Side-chain swaps in a minibinder against an Imm33-like domain

The target was an Imm33-like domain-containing protein from Pseudomonadota.

Target sequence: MHLEDLQKQICEKYNSKYIPLDGREMVAFAMQSLGQQPIYAVRIYLEKEENVSWFIHCGEYSSASDFYQAMHVSHLQEYLPKILPYLALEQGFHVIIDKHGYEDVWLNPIVE

Starting binder sequence: SREALLRFFKRLLRREGVRFDEEAEEFFEAVYASEDDGISKVEEQVAYLAARQRARHIEEYRRRRQ

Here is the predicted structure of the unmutated complex.
């Protein structure tokens, strides 16, 4: 099954618009966290001039200024292919998945 | 003004995927009461709240996995 089909299935499952990353968009991934569980990802709203739309890490979060490294999705595919089906979820979505089939996907309330 | 700073704070929270809840409101009021550069302080508090929320979600995951 192609990645686009998987992304559309995930968006349909969670009642999300299908918003694939465009060619200018990048992701932030905490490379030092690779190998830990779970995978946590969140899609943010971009300001003008910004192009890093997803923040992704494994295991423990760190607020260190060098925790995240920006990269293109093609590079992320080499490290975390399992997260790619979720990356067309609309802004505000959070994802937690692990190697044992755990999946928790939710949208932060936008009541503001 | 307070309203402008509050709109900026809420915008930054949305950018970080953080819900504006009672706890976030308490942090905003503390920043506003400080009478310092509100923009810089708001940015710091949003980063802190985002870090806390992400840590809570991971802790909750770990509890569910036990």
């Amino acid at each position: 099954m192609h990645l686009e089909d998987l992304q559309k299935q995930i968006c349909e499952k969670y009642n999300s618009k299908y918003i694939p990353l465009d060619g200018r968009e990048m992701v932030a991934f905490a490379m030092q966290s690779l190998g830990q569980q779970p995978i946590y990802a969140v899609r943010i709203y971009l300001e003008k001039e910004e192009n890093v739309s997803w923040f992704i890490h494994c295991g423990e979060y760190s607020s260190a200024s060098d925790f995240y490294q920006a990269m293109h999705v093609s590079h992320l595919q080499e490290y975390l292919p399992k997260i790619l089906p979720y990356l067309a979820l609309e802004q505000g979505f959070h994802v937690i998945i692990d190697k044992h089939g755990y999946e928790d996907v939710w949208l932060n309330p936008i009541v503001e | 003004s307070r309203e402008a700073l509050l709109r900026f704070f809420k915008r930054l929270l949305r950018r970080e995927g953080v819900r504006f809840d009672e706890e976030a409101e308490e942090f905003f009021e503390a920043v506003y009461a400080s009478e310092d550069d509100g923009i810089s302080k708001v940015e710091e508090q949003v980063a802190y709240l985002a870090a806390r929320q992400r840590a809570r979600h991971i802790e909750e995951y770990r509890r569910r996995r036990q």

Nothing was measured experimentally; all structures and binding effects were computational predictions.

1. G17A with I58M left predicted binding unchanged, so the starting sequence remained the working design. In a binder loop, Ala17 kept the backbone hydrogen bonds to target His94 and Asn108 and added packing against Gly92 and His94. In binder helix 3, Met58 still touched target Pro38 but lost Tyr40. These and other small gains and losses may have cancelled.

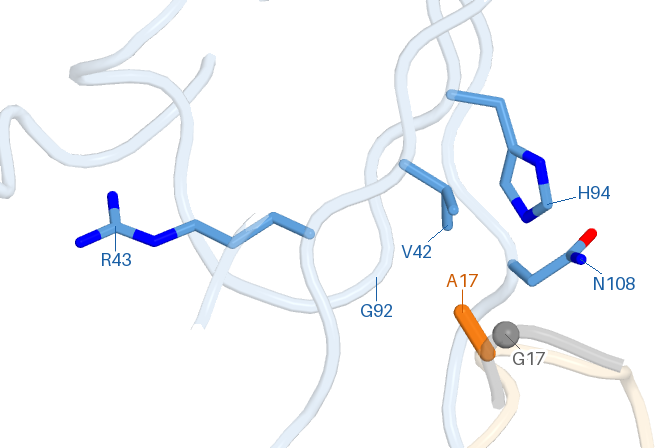
G17A, with the old residue gray, the new one orange, and target residues including Gly92, His94 and Asn108 blue. The close-ups each come from a single predicted structure, whose polar contacts are dashed; some don't hold up in repeat predictions, and the text doesn't count them.

2. Q53H with R62N, both in helix 3, reduced predicted binding. Binder Gln53 had only grazed target Asn108, whereas Arg62 had formed a salt bridge with target Glu60. The variant could not be placed reliably, but a short, neutral asparagine would forfeit that charge pairing.

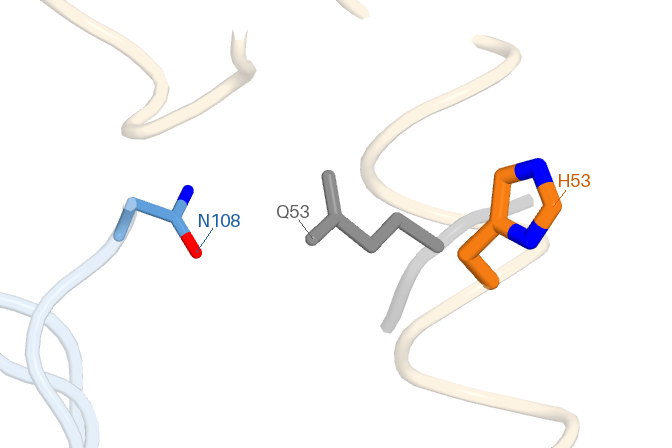
Q53H beside target Asn108, with the variant overlaid on the earlier pose.

3. I58M with R65W was predicted to be harmful, and no dependable pose emerged. Near the end of binder helix 3, Arg65 had paired with target Asp98 and rested against His100 and Tyr102. Since I58M had been tolerated alongside G17A, the bulky, uncharged tryptophan was the likelier cause.

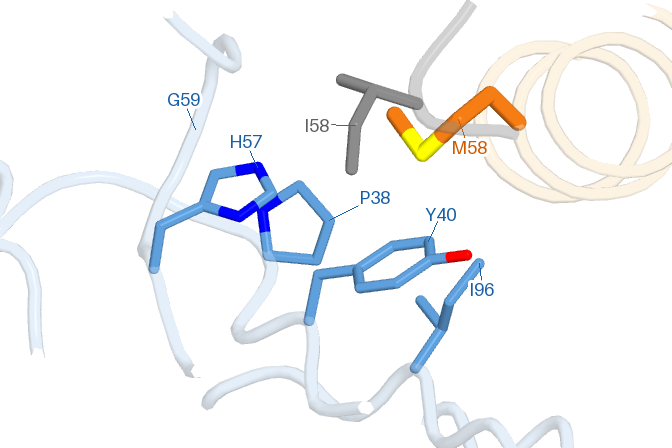
I58M near target Pro38, Tyr40 and Ile96.

4. Swapping in R11L and I58R reduced predicted binding and left the pose uncertain. Leucine could not reproduce the salt bridge from Arg11, in binder helix 1, to target Glu47. Binder Ile58 had lain against target Pro38 and Tyr40, a largely nonpolar patch that may accommodate a charge poorly.

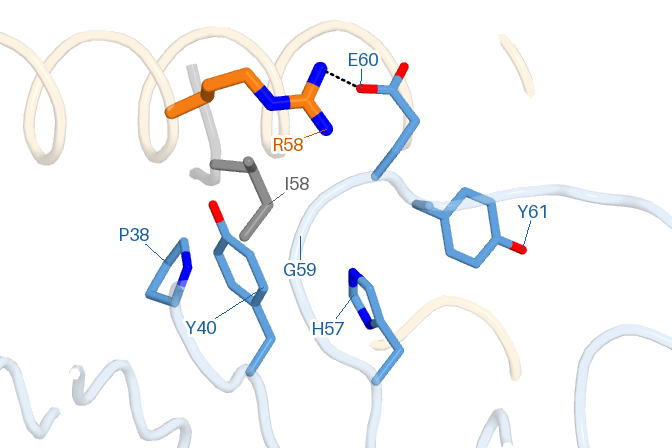
I58R near target Pro38, Tyr40 and Glu60.

5. The pair Y61V and R65Q was predicted to be harmful. In helix 3, binder Tyr61 had nestled among target Pro38, Ile96, Asp98 and Tyr102 and hydrogen-bonded to Asp98. No reliable complex was obtained, but valine lacks the ring and hydroxyl, and glutamine lacks the charge with which Arg65 had engaged the same aspartate.

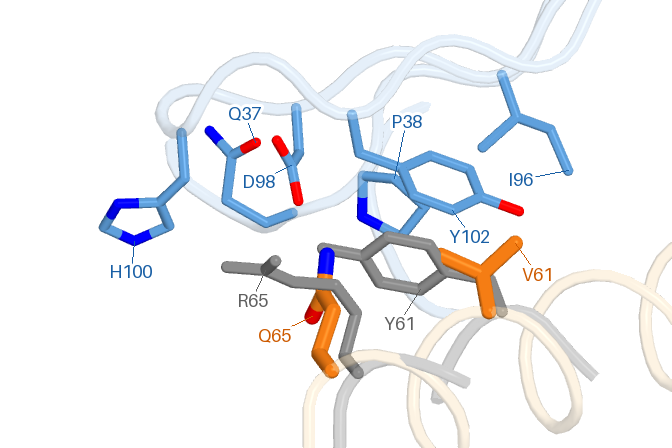
Y61V and R65Q overlaid on the earlier pose, near target Pro38, Ile96, Asp98 and Tyr102.

6. With R54D and Y61L, predicted binding was reduced and the placement was doubtful. Arg54, in binder helix 3, had leaned on the target's Tyr40 and Tyr61, rings that a short, acidic aspartate would probably cover poorly. Leucine kept binder position 61 hydrophobic but offered no side-chain hydrogen bond to target Asp98.

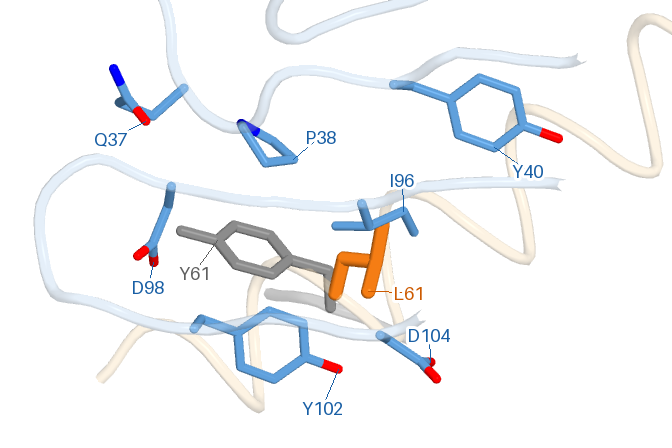
Y61L overlaid on the earlier pose, among target Pro38, Ile96, Asp98 and Tyr102.

7. R11M with R19Y reduced predicted binding. Binder Arg11 had paired with target Glu47, while loop residue Arg19 had merely brushed target Asn108 and Pro109. Losing the charge at position 11 may have mattered, as in variant 4, but without a trustworthy pose the new tyrosine was just as suspect.

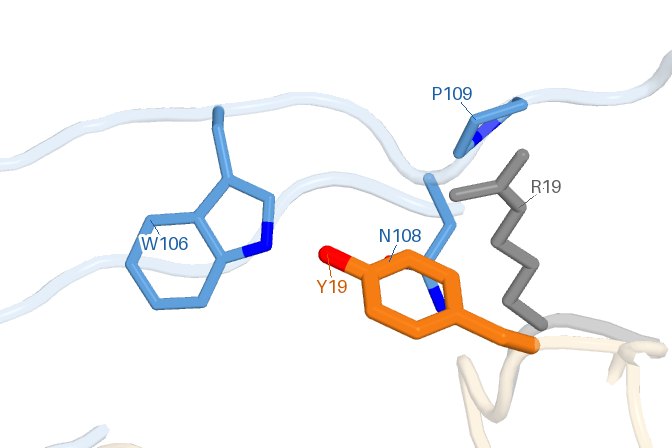
R19Y overlaid on the earlier pose, near target Trp106, Asn108 and Pro109.

8. R15K with G17A improved predicted binding, and this variant became the working design. In binder helix 1, Arg15 had touched target Tyr45 and formed salt bridges with Glu47 and Glu50. Lys15 kept the Glu50 bridge and the packing against Glu47, and its backbone hydrogen-bonded to that of Tyr45. Binder Ala17 again added contact with target Gly92. A closer local fit may explain the gain, though neither swap was tested alone.

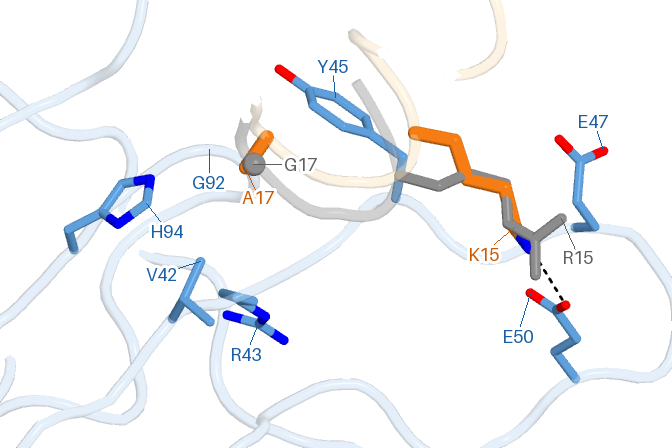
R15K and G17A with target Tyr45, Glu47, Glu50, Gly92 and His94.

9. K10W with Y61S was predicted to be very harmful, and the pose was unresolved. Lys10, in binder helix 1, had rested on target Val111, where tryptophan might be too bulky. Serine retained a hydroxyl at binder position 61 but was probably too short to reach target Asp98 or fill the ring's space.

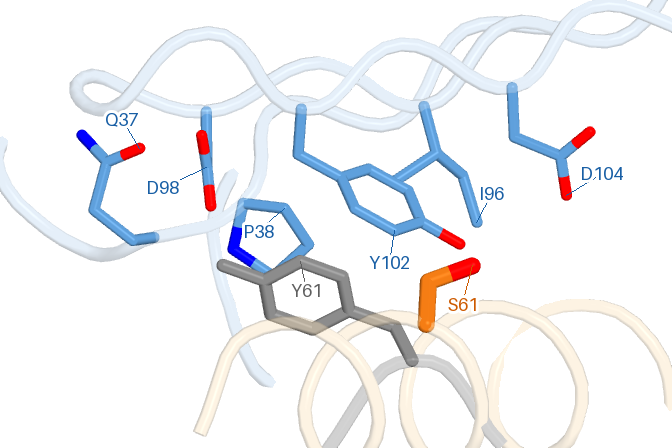
Y61S overlaid on the earlier pose, facing target Pro38, Ile96, Asp98 and Tyr102.

10. Combining R19N and R54Y greatly reduced predicted binding. In the working design, binder Arg19 had contacted target Pro109, and Arg54 the target's Tyr40 and Tyr61. A rigid ring may fit those tyrosines less well than a flexible arginine, but no credible pose was available to check this, and Asn19 may have contributed.

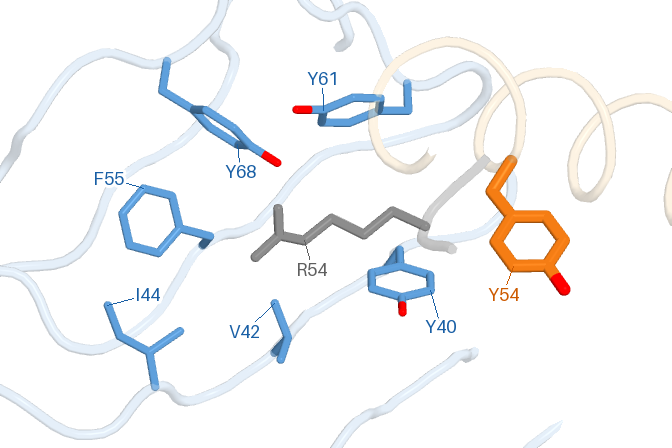
R54Y overlaid on the earlier pose, near target Tyr40, Phe55 and Tyr61.

11. E16D with R62Q was predicted to be harmful and gave no reliable placement. Glu16, in binder helix 1, had made only glancing contact with target Ile44. As in variant 2, binder position 62 lost the charge that paired with target Glu60, suggesting that this salt bridge mattered.

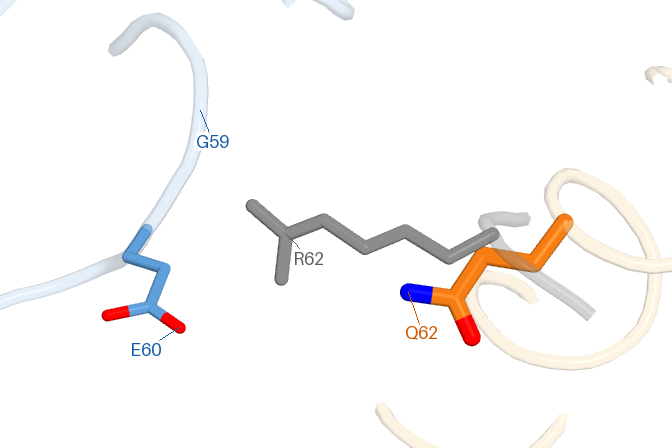
R62Q beside target Gly59 and Glu60.

12. The swaps K15F and R54M reduced predicted binding. Binder Phe15 lay against target Tyr45 but gave up the backbone hydrogen bond, the Glu47 contact and the Glu50 salt bridge. Binder Met54 kept target Tyr40 and exchanged target Tyr61 for Trp106, while binder Ala51 and His57 lost their tyrosine contacts. The new nonpolar packing apparently did not repay these losses.

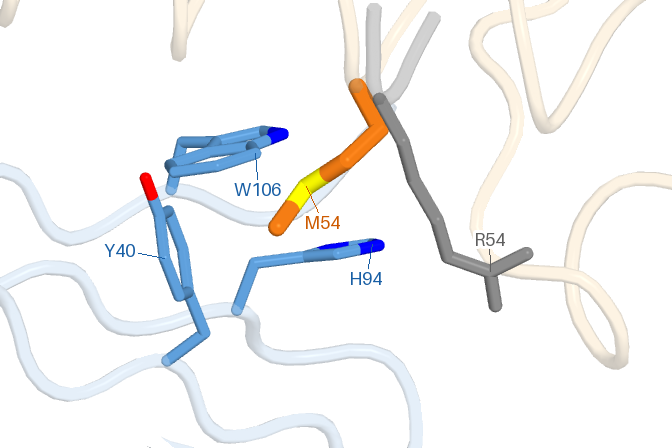
R54M near target Tyr40, His94 and Trp106, with the old binder overlaid on the new pose.

13. Combining R19L and H57R greatly improved predicted binding, and both were carried forward. In binder helix 3, His57 had touched target Tyr40 and Trp106; Arg57 kept Trp106 and formed a salt bridge with Asp104. Binder Leu19 contacted target Asn108 instead of Pro109, and binder Phe20 gained target Val111. Some contacts disappeared, including binder Lys15's backbone hydrogen bond. The new charge pair, the repacked loop or both presumably outweighed them.

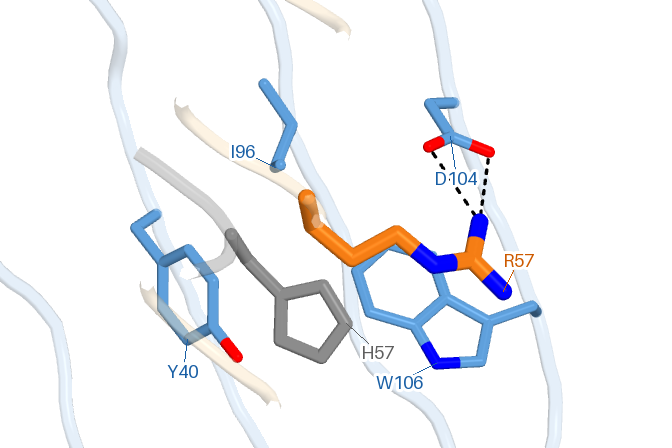
H57R with target Tyr40, Ile96, Asp104 and Trp106.

14. D37T with E60K was predicted to be helpful, and both joined the working design. Binder loop position 37 had no persistent target contact before or after. In helix 3, binder Glu60 had scarcely reached target Tyr102, whereas Lys60 formed a salt bridge with target Asp104. Reversing the charge near that aspartate was the likelier explanation, although an indirect effect of Thr37 could not be excluded.

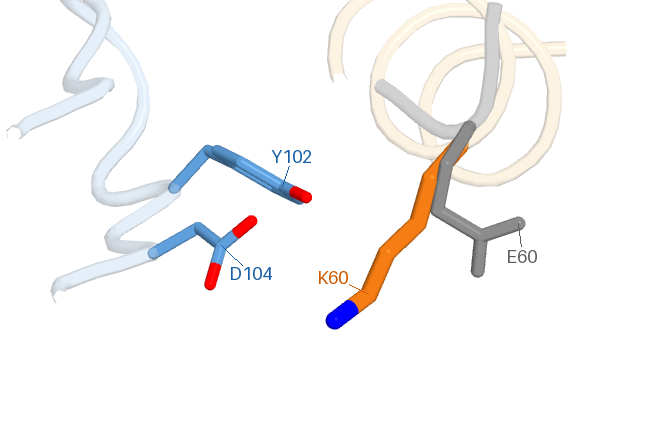
E60K beside target Tyr102 and Asp104.

15. With Y61Q and R65G, predicted binding was greatly reduced, and the complex could not be modelled with confidence. Glutamine probably could not replace binder Tyr61's ring against target Pro38, Ile96 and Tyr102. Glycine removed the side chain that had paired with target Asp98 and may also have loosened the helix end.

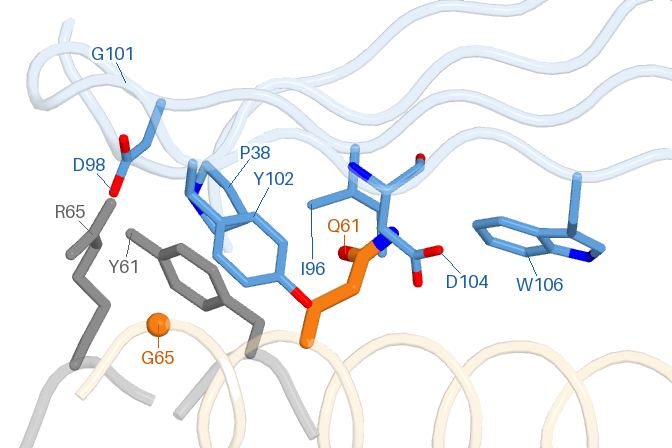
Y61Q and R65G overlaid on the earlier pose, near target Pro38, Ile96, Asp98 and Tyr102.

16. K10E with A17S was predicted to be very harmful. Binder Glu10 lost the lysine's contact with target Val111, and binder Leu13 also left that valine. Binder Ser17 kept the backbone bonds to target His94 and Asn108, touched Gly92 and added a hydrogen bond to the Arg43 backbone. Lost packing and extra negative charge against an acidic target may have outweighed that bond, though the contacts did not fully explain so large a drop.

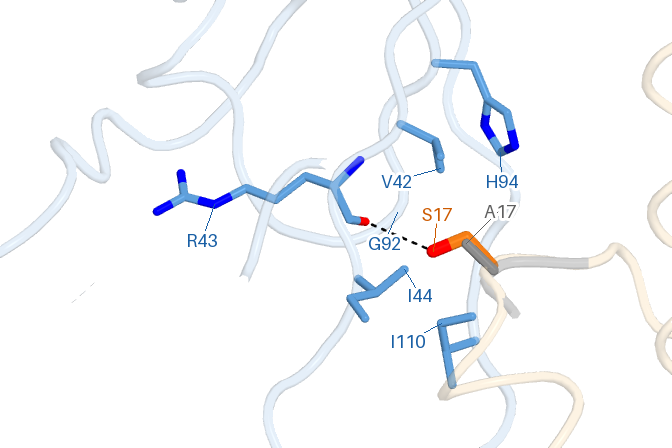
A17S with target Arg43, Gly92 and His94.

The best design overall was variant 14, carrying R15K, G17A, R19L, D37T, H57R and E60K. Its predicted binding was greatly improved over the start, and its interface was modelled with confidence.

Final binder sequence: SREALLRFFKRLLRKEAVLFDEEAEEFFEAVYASEDTGISKVEEQVAYLAARQRARRIEKYRRRRQ

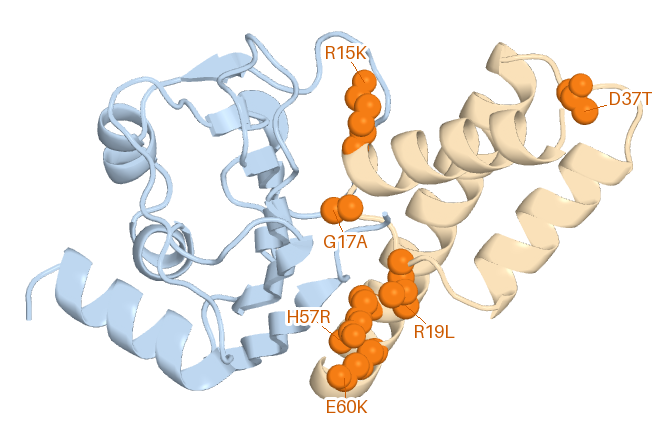
The final complex, with the target pale blue, the binder pale orange and side chains that differ from the start as orange spheres.

Because swaps came in pairs, preferences at single positions remained inferences. The predictions favored a positively charged helix 3 facing the target's acidic residues: binder Arg57 and Lys60 at target Asp104, Arg62 at target Glu60, and Arg65 at target Asp98. Long arginine side chains also supplied packing, with binder positions 54, 57 and 64 lying against the target's aromatic rings. Tyrosine was favored at binder position 61, where it combined packing against target Pro38, Ile96 and Tyr102 with a hydrogen bond to Asp98.

In helix 1 and the following loop, the predictions favored binder Lys15 beside target Glu47, a small Ala17 with its backbone bonded to target His94 and Asn108, and a nonpolar Leu19. Binder Lys10, Leu13 and Phe20 covered target Val111. The predictions argued against shrinking binder Tyr61, replacing Arg54, or removing positive charge at positions 10, 11, 15, 62 and 65.